Engineer: The target is a signal recognition particle protein from Phyllobacterium, possibly a single domain of it.

Target sequence: MKMMPKVLTAFTAIVLLMSAAKGDSLKSMTVASELGAIIASEEFCDLAFDQAAIEAFIEKHVDAADTGFAPTMNMMVESQKFQLNEMKGSAKTAHCAQIRRSAKVNHLIQ

Starting nanobody, numbered sequentially like the target: QVQLQESGGGLVQAGGSLRLSCAASGSDDPIKVGGWYRQAPGKQREFVAISYGENSNYAGSVKGRFTISRDNAKNTVYLQMNSLEPEDTAVYYCNVAIGDGQYWGQGTQVTVSA

Predicted structure:
């Protein structure tokens, strides 16, 4: 499960599932980008994620020795939040529908 | 302690170009994520660009005119700004993830005259 195309634009946060293949810093960057888009959308889409589920997802997909993951993901989340503010109307509806599906598939919500 | 040195700002006429630099010192680790934000007087800070891995994203207002890049050998993030407009006038701040931390520069002024 691999998502490397231009899915990194805010409006097309295509979060597909990360079976984290090793290749360490590149895969952890992919996790930070994709999980970051989901997390950035929590308030924007009126969602409430299970915090323990987020932690479990990170533990499963990110090496504990990658101490750079947290600041990397924080920057990804913040940049995505700014980009979401430009999204309105039907684009927001479509984005949030995709985020809900991704969060449910990844067990971050019921 | 990681320190960021921003440079390359200044005064330029509309249609001109500037290249901002943000050099990190105080760490042996490369920059993992580099970003630029800006703040015009009386406005909130806004996102400009972010670079991570081989990817980059831009604010809609600068897409096609600005290019972010990184040089890991110099531990430096750049922002190439082309086709500048008066609305681009702001203090530009770099923001980087390096090692286990996230850091902000002190800002560099960009002024675009009509």
């Amino acid at each position: 499960m691999k998502m490397m195309p231009k899915v990194l634009t805010a409006f097309t946060a295509i979060v597909l599932l990360m079976s984290a293949a090793k290749g360490d810093s590149l895969k952890s960057m992919t996790v930070a980008s994709e999980l970051g888009a989901i997390i950035a959308s929590e308030e924007f889409c009126d969602l409430a994620f299970d915090q323990a589920a987020i932690e479990a997802f990170i533990e499963k997909h990110v090496d504990a020795a990658d101490t750079g993951f947290a600041p990397t993901m924080n920057m990804m989340v913040e940049s995505q939040k700014f980009q979401l503010n430009e999204m309105k109307g039907s684009a927001k509806t479509a984005h949030c529908a995709q985020i809900r599906r991704s969060a449910k598939v990844n067990h971050l919500i019921q | 302690q990681v320190q960021l040195q921003e440079s390359g700002g200044g005064l330029v006429q509309a249609g001109g170009s500037l290249r901002l630099s943000c050099a990190a010192s105080g760490s042996d680790d490369p920059i993992k994520v580099g970003g630029w934000y800006r703040q015009a007087p009386g406005k909130q800070r806004e996102f400009v660009a972010i670079s991570y891995g081989e990817n980059s994203n831009y604010a809609g207002s600068v897409k096609g005119r600005f290019t972010i890049s990184r040089d890991n050998a110099k531990n430096t993030v750049y922002l190439q700004m082309n086709s500048l407009e008066p609305e681009d006038t702001a203090v530009y701040y770099c923001n980087v993830a390096i090692g286990d931390g996230q850091y902000w520069g002190q800002g560099t002024q960009v002024t675009v005259s009509a």

Analyst: All structures and binding effects here are computed predictions, not laboratory measurements.

Engineer: Consider G53D with G101F in the nanobody. Does the pair raise, lower, or preserve binding?

Analyst: It lowers predicted binding sharply. G53 in CDR2 only grazes the target's M29, and G101 in CDR3 its P71. The variant has no reliable bound structure, and such faint contacts don't explain why. The starting design remains the template for further mutations.

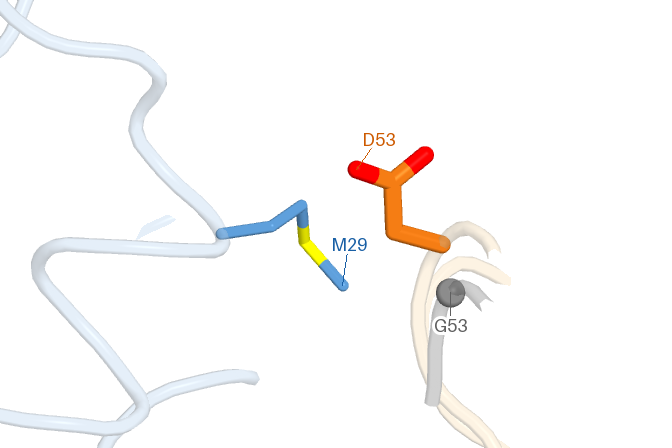
G53D near the target's M29, with the old side chain in gray, the new one in orange and target residues in blue. The close-ups each come from a single predicted structure, whose polar contacts are dashed; a bond that most other predictions lack is treated as absent in the text.

Engineer: How does V33A with Y52E change binding?

Analyst: It erodes predicted binding severely. V33 in CDR1 rests against the target's M29, T72 and M75, and Y52 against its M29 and M76. The variant finds no convincing placement. Methionines suit nonpolar partners, so shrinking one side chain and charging the other probably spoils this patch. Both mutations are dropped.

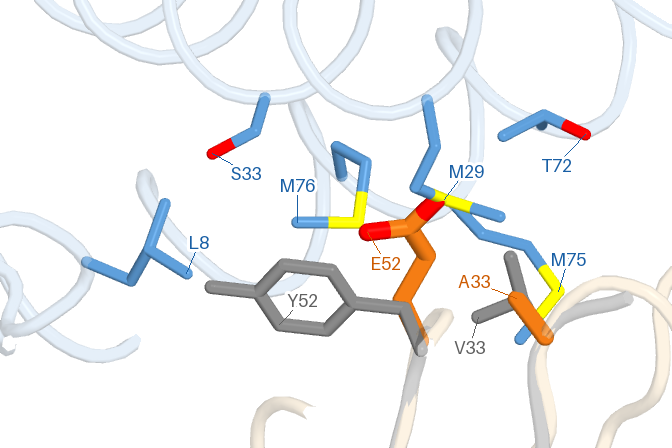
Y52E and V33A overlaid on the template's pose, with the target's M29, T72, M75 and M76.

Engineer: Is binding preserved in the K32R, G101Y variant?

Analyst: Preserved and improved, the predictions say. In CDR1, R32 keeps lysine's salt bridge to the target's D66 and adds hydrogen bonds to its S28 and T72. Arginine's broad charged tip can serve several partners at once. Y101 only brushes the target's P71, as glycine does, while the nanobody's D100 gains a hydrogen bond to the target's T67. Either mutation may contribute, and both enter the template.

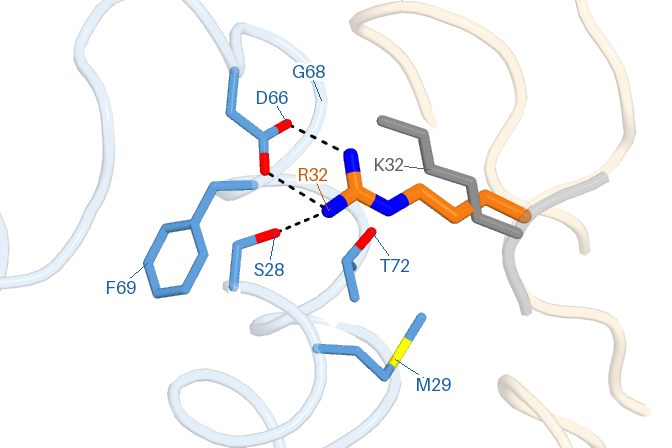
K32R with the target's S28, D66 and T72.

Engineer: Does the Y52W, G53D, N57Q variant lose affinity?

Analyst: No, it gains predicted affinity. All three lie in CDR2. The larger W52 ring keeps the target's M29 and M76 and also reaches its S33. Q57, one carbon longer than asparagine, turns marginal contact with the target's Q80 and Q83 into hydrogen bonds. D53 stays at the fringe of its M29, so aspartate is tolerated here despite the earlier result. The nanobody's V33 and A97 lose packing on the target's M76 and P71 respectively, but the new contacts seem to outweigh that. All three mutations carry forward.

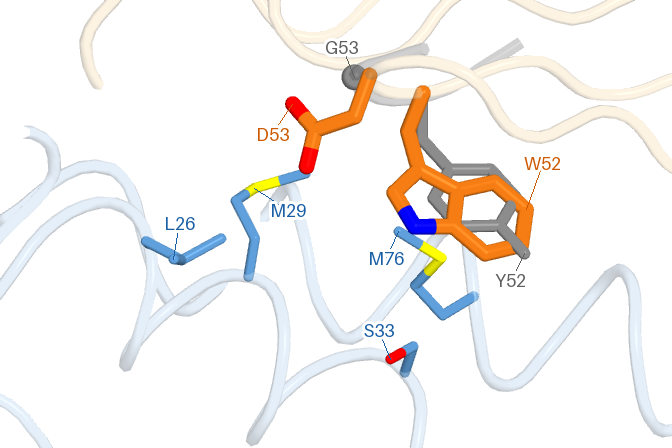
Y52W and G53D with the target's M29, S33 and M76.

Engineer: Take G34L with Q102E. Does binding rise, fall, or hold?

Analyst: It is predicted to rise. In CDR3, E102 still lies against the target's M75 and adds a hydrogen bond to its N74, whose amide is a natural donor for a carboxylate. L34 in CDR1 hardly meets that methionine, just like the glycine it replaces. The new bond is the visible gain, though leucine may help too. The template takes both.

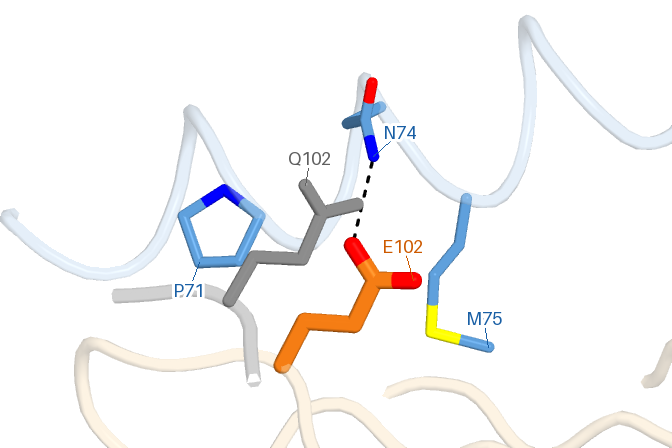
Q102E with the target's P71, N74 and M75.

Engineer: What does G99S with D100G do to binding?

Analyst: It erodes computed binding badly. In CDR3, G99 only skims the target's G68 and P71, but D100 both packs against and hydrogen-bonds to its T67. The variant has no dependable pose. Glycine removes that side chain and may loosen the loop, making D100G the likelier cause. The template stays.

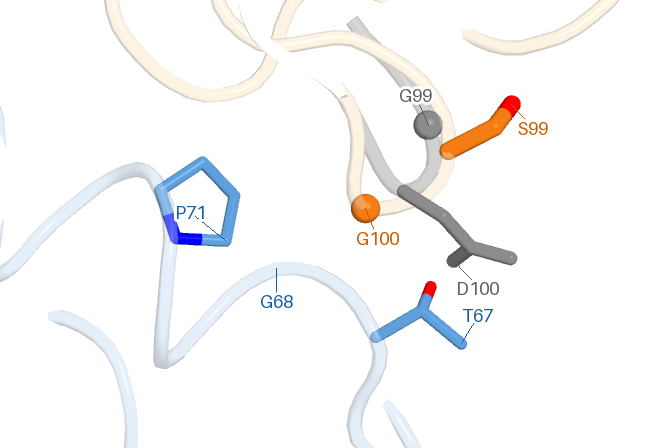
D100G and G99S with the target's T67, G68 and P71.

Engineer: Is binding preserved with E54N and E102Q?

Analyst: No, the prediction is that it's reduced. Position 54 in CDR2 has no stable target contact either way. Q102 keeps the target's M75 but loses the bond to its N74, and the nanobody's I50 slips off that methionine. This supports a preference for glutamate at 102, although E54N comes along with it. Neither is kept.

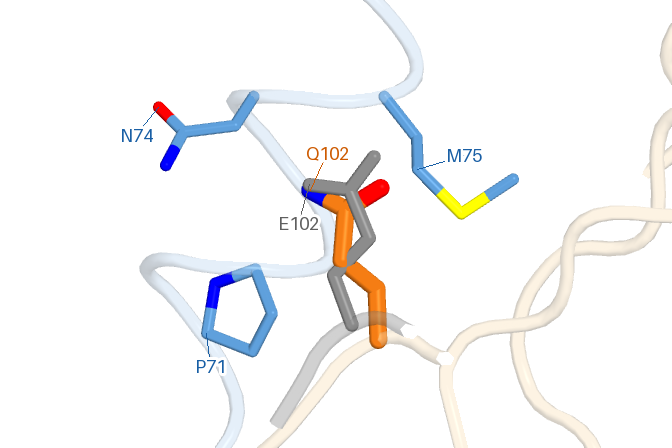
E102Q with the target's P71, N74 and M75.

Engineer: Does the I50Q, Q57Y, A97M variant lose affinity?

Analyst: Yes, much of its predicted affinity is lost. In CDR2, Q50 trades isoleucine's packing on the target's M75 and S79 for hydrogen bonds to the M75 backbone and to S79. Y57 gives up the bonds to the target's Q80 and Q83. M97 in CDR3 packs more fully than alanine on the target's P71, T72 and M75. But the pose shifts, separating the nanobody's V33 from T72 and its E102 from N74. The new contacts apparently can't repay those losses, and the template stands.

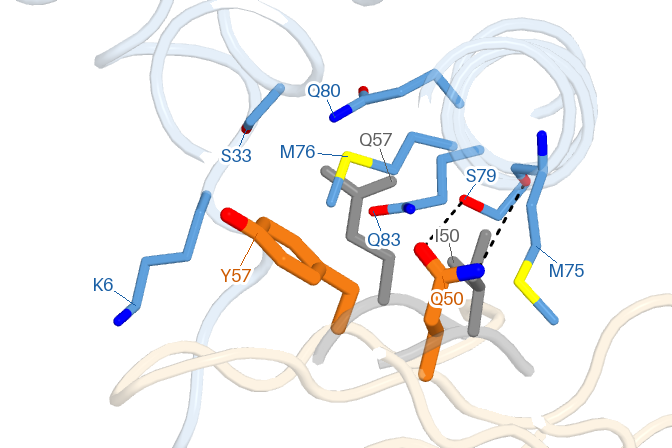
Q57Y and I50Q with the target's M75, S79, Q80 and Q83.

Engineer: Consider D100L with E102V. Is binding raised, lowered, or preserved?

Analyst: It's greatly lowered in the prediction. L100 still leans on the target's T67, and V102 on its M75 and now P71. Neither side chain can hydrogen-bond, so the links to the target's T67 and N74 vanish. This edge seems to need polar partners as well as packing. Both are discarded.

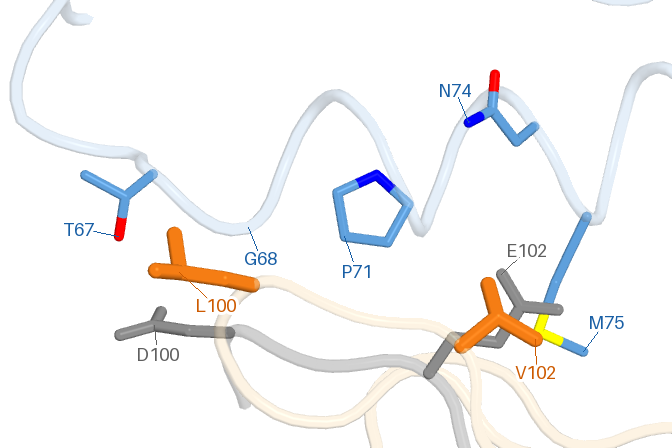
E102V and D100L with the target's T67, P71, N74 and M75.

Engineer: How does E54D with G99D change binding?

Analyst: It leaves predicted binding about as is. Position 54 still has no steady partner, and D99 only grazes the target's G68, dropping glycine's faint contact with its P71. Evidently 99 need not be glycine, which strengthens the earlier suspicion of D100G. With no clear gain, the template is unchanged.

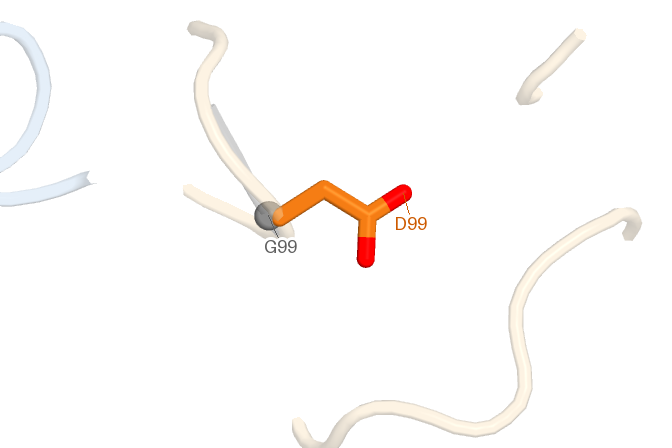
G99D, with no target residue near enough to be drawn.

Engineer: Is binding preserved in the R32L, W52R variant?

Analyst: No, computed binding falls steeply, and no trustworthy complex emerges. Leucine cannot replace arginine's salt bridge to the target's D66. Arginine at 52 puts a charge where tryptophan covers the target's M29, S33 and M76. Both charges tried at 52 now accompany large losses, each alongside another mutation, which suggests that the methionines prefer a ring. The template keeps R32 and W52.

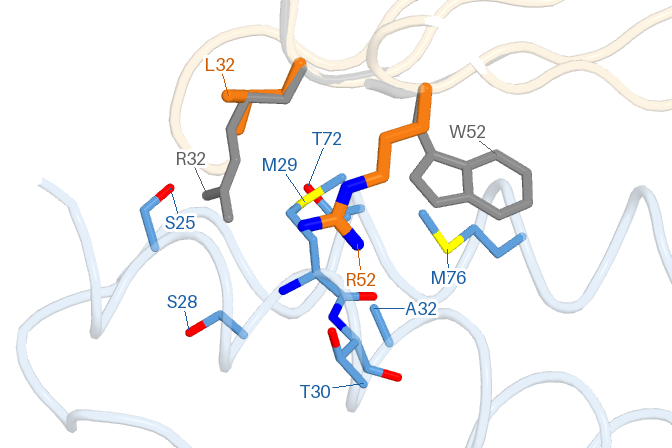
W52R and R32L overlaid on the template's pose, with the target's S28, M29, T72 and M76.

Engineer: Does the V96T, D100G variant lose affinity?

Analyst: Yes, the predicted loss is large, again with no settled pose. V96 in CDR3 scarcely reaches the target's M75, whereas D100 bonds to its T67. D100G has now fared badly with two different companions, so it is the probable cause, though V96T isn't cleared. Neither carries forward.

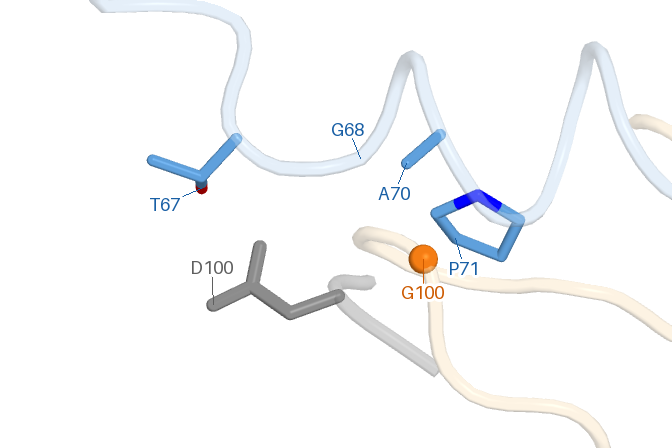
D100G overlaid on the template's pose, with the target's T67, G68 and P71.

Engineer: Take D100N with E102D. Does binding go up, go down, or hold?

Analyst: It goes far down in the prediction. N100 keeps both the packing and the hydrogen bond with the target's T67. D102 stays on the target's M75 but loses its N74, presumably because aspartate is one carbon too short. Q102 loses that bond too, with less harm, so the contacts don't fully explain this drop. The missing charge at 100 may also matter. The template stays.

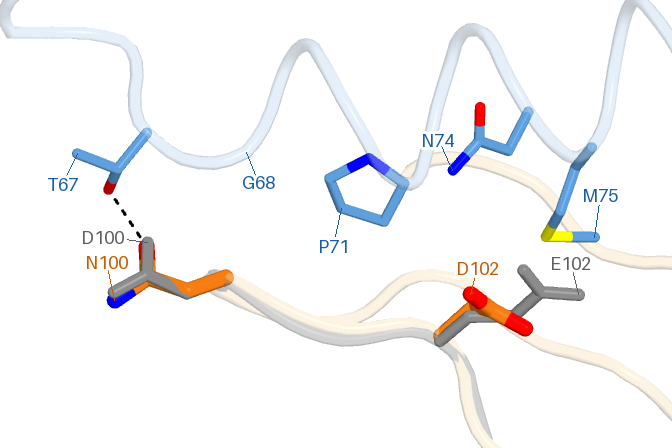
D100N and E102D with the target's T67, N74 and M75.

Engineer: What do R32Q, W52Y and Y101G do to binding?

Analyst: They erode predicted binding. Neutral Q32 loses the salt bridge to the target's D66 and only brushes its M29, G68 and T72. Y52 covers the same target residues as tryptophan, and G101 remains marginal at the target's P71. The nanobody's I50 also leaves the target's M75, and its D100 loses the bond to T67. The salt bridge is a plausible cause, but it isn't isolated. None is adopted.

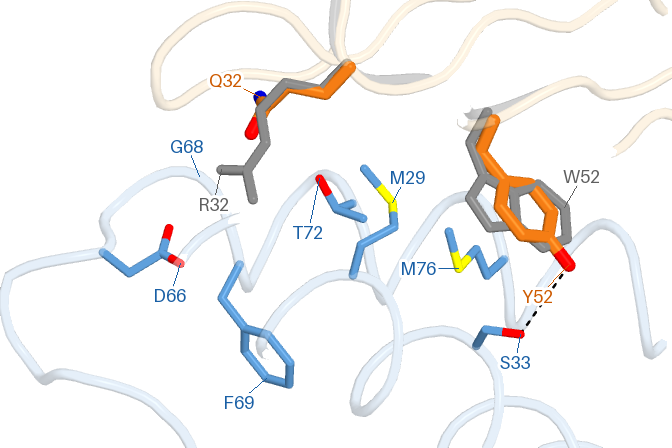
W52Y and R32Q with the target's M29, S33, D66 and M76.

Engineer: Is binding preserved with L34N, I50V and E54L?

Analyst: No, it's expected to weaken. The shorter V50 keeps the target's S79 but no longer reaches its M75, although the nanobody's V33 regains the target's M76. N34 has only slight contact, like leucine, and L54 has no lasting one. Isoleucine's extra carbon may therefore matter, though the other mutations could contribute. The template is retained.

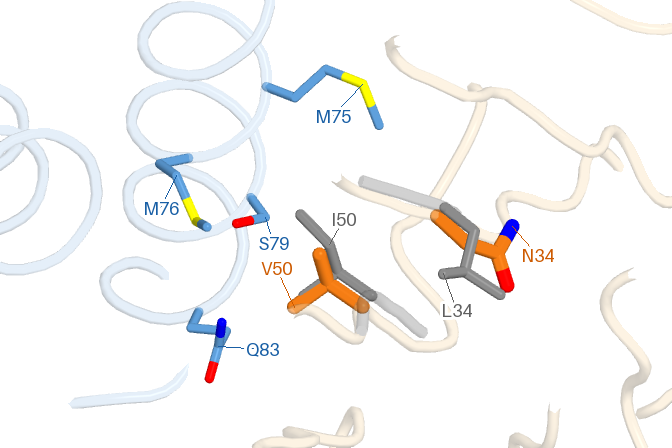
I50V and L34N with the target's M75, M76 and S79.

Engineer: Does the R32S, A59D variant lose affinity?

Analyst: Yes, predicted affinity drops heavily. Short, neutral S32 loses the salt bridge to the target's D66 and barely meets its M29 and T72. In CDR2, A59 lies just beside the target's E86, so D59 brings two negative charges together. The nanobody's W52 also loses the target's M29. Lost attraction and new repulsion probably add up, and both mutations are dropped.

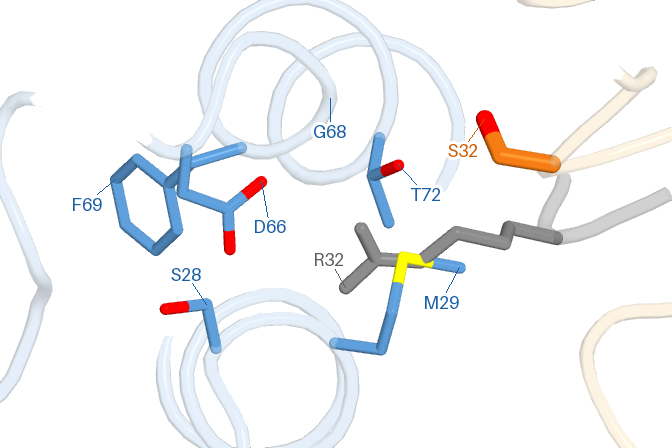
R32S with the target's S28, M29, D66 and T72.

Engineer: Which design is best overall?

Analyst: The template that emerges from G34L and Q102E, which also carries K32R, Y52W, G53D, N57Q and G101Y. It is predicted to bind far better than the start, with a confidently modelled interface.

Final sequence: QVQLQESGGGLVQAGGSLRLSCAASGSDDPIRVLGWYRQAPGKQREFVAISWDENSQYAGSVKGRFTISRDNAKNTVYLQMNSLEPEDTAVYYCNVAIGDYEYWGQGTQVTVSA

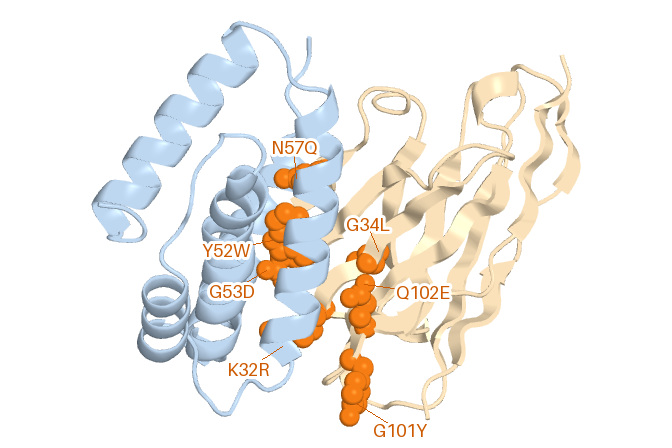
The whole final complex, with the target in pale blue, the nanobody in pale orange and the side chains that differ from the start as orange spheres.

Engineer: What does this target want from a binder?

Analyst: The predictions favor nonpolar cover for its methionine-rich helical face. The nanobody's V33 and I50 meet the target's M75, and an aromatic ring at 52, tryptophan in the best design, covers its M29 and M76. Unmutated support comes from the nanobody's Y37 and F47 on the target's F82, N95 on its M75, and the G60 backbone bonding to its E86.

Around that core, they favor polar side chains of matching length and charge: arginine at 32 for the target's D66, glutamine at 57 for its Q80 and Q83, aspartate at 100 for its T67, and glutamate at 102 for its N74. Nanobody positions 53, 54 and 99 contribute little direct contact and can accept aspartate.

Because the mutations come in groups, the cautions are inferences. The predictions disfavor a neutral residue at 32, a charge at 52, smaller side chains at 33 or 50, a polar one at 50, replacements for D100 or E102, and an acid at 59 beside the target's E86.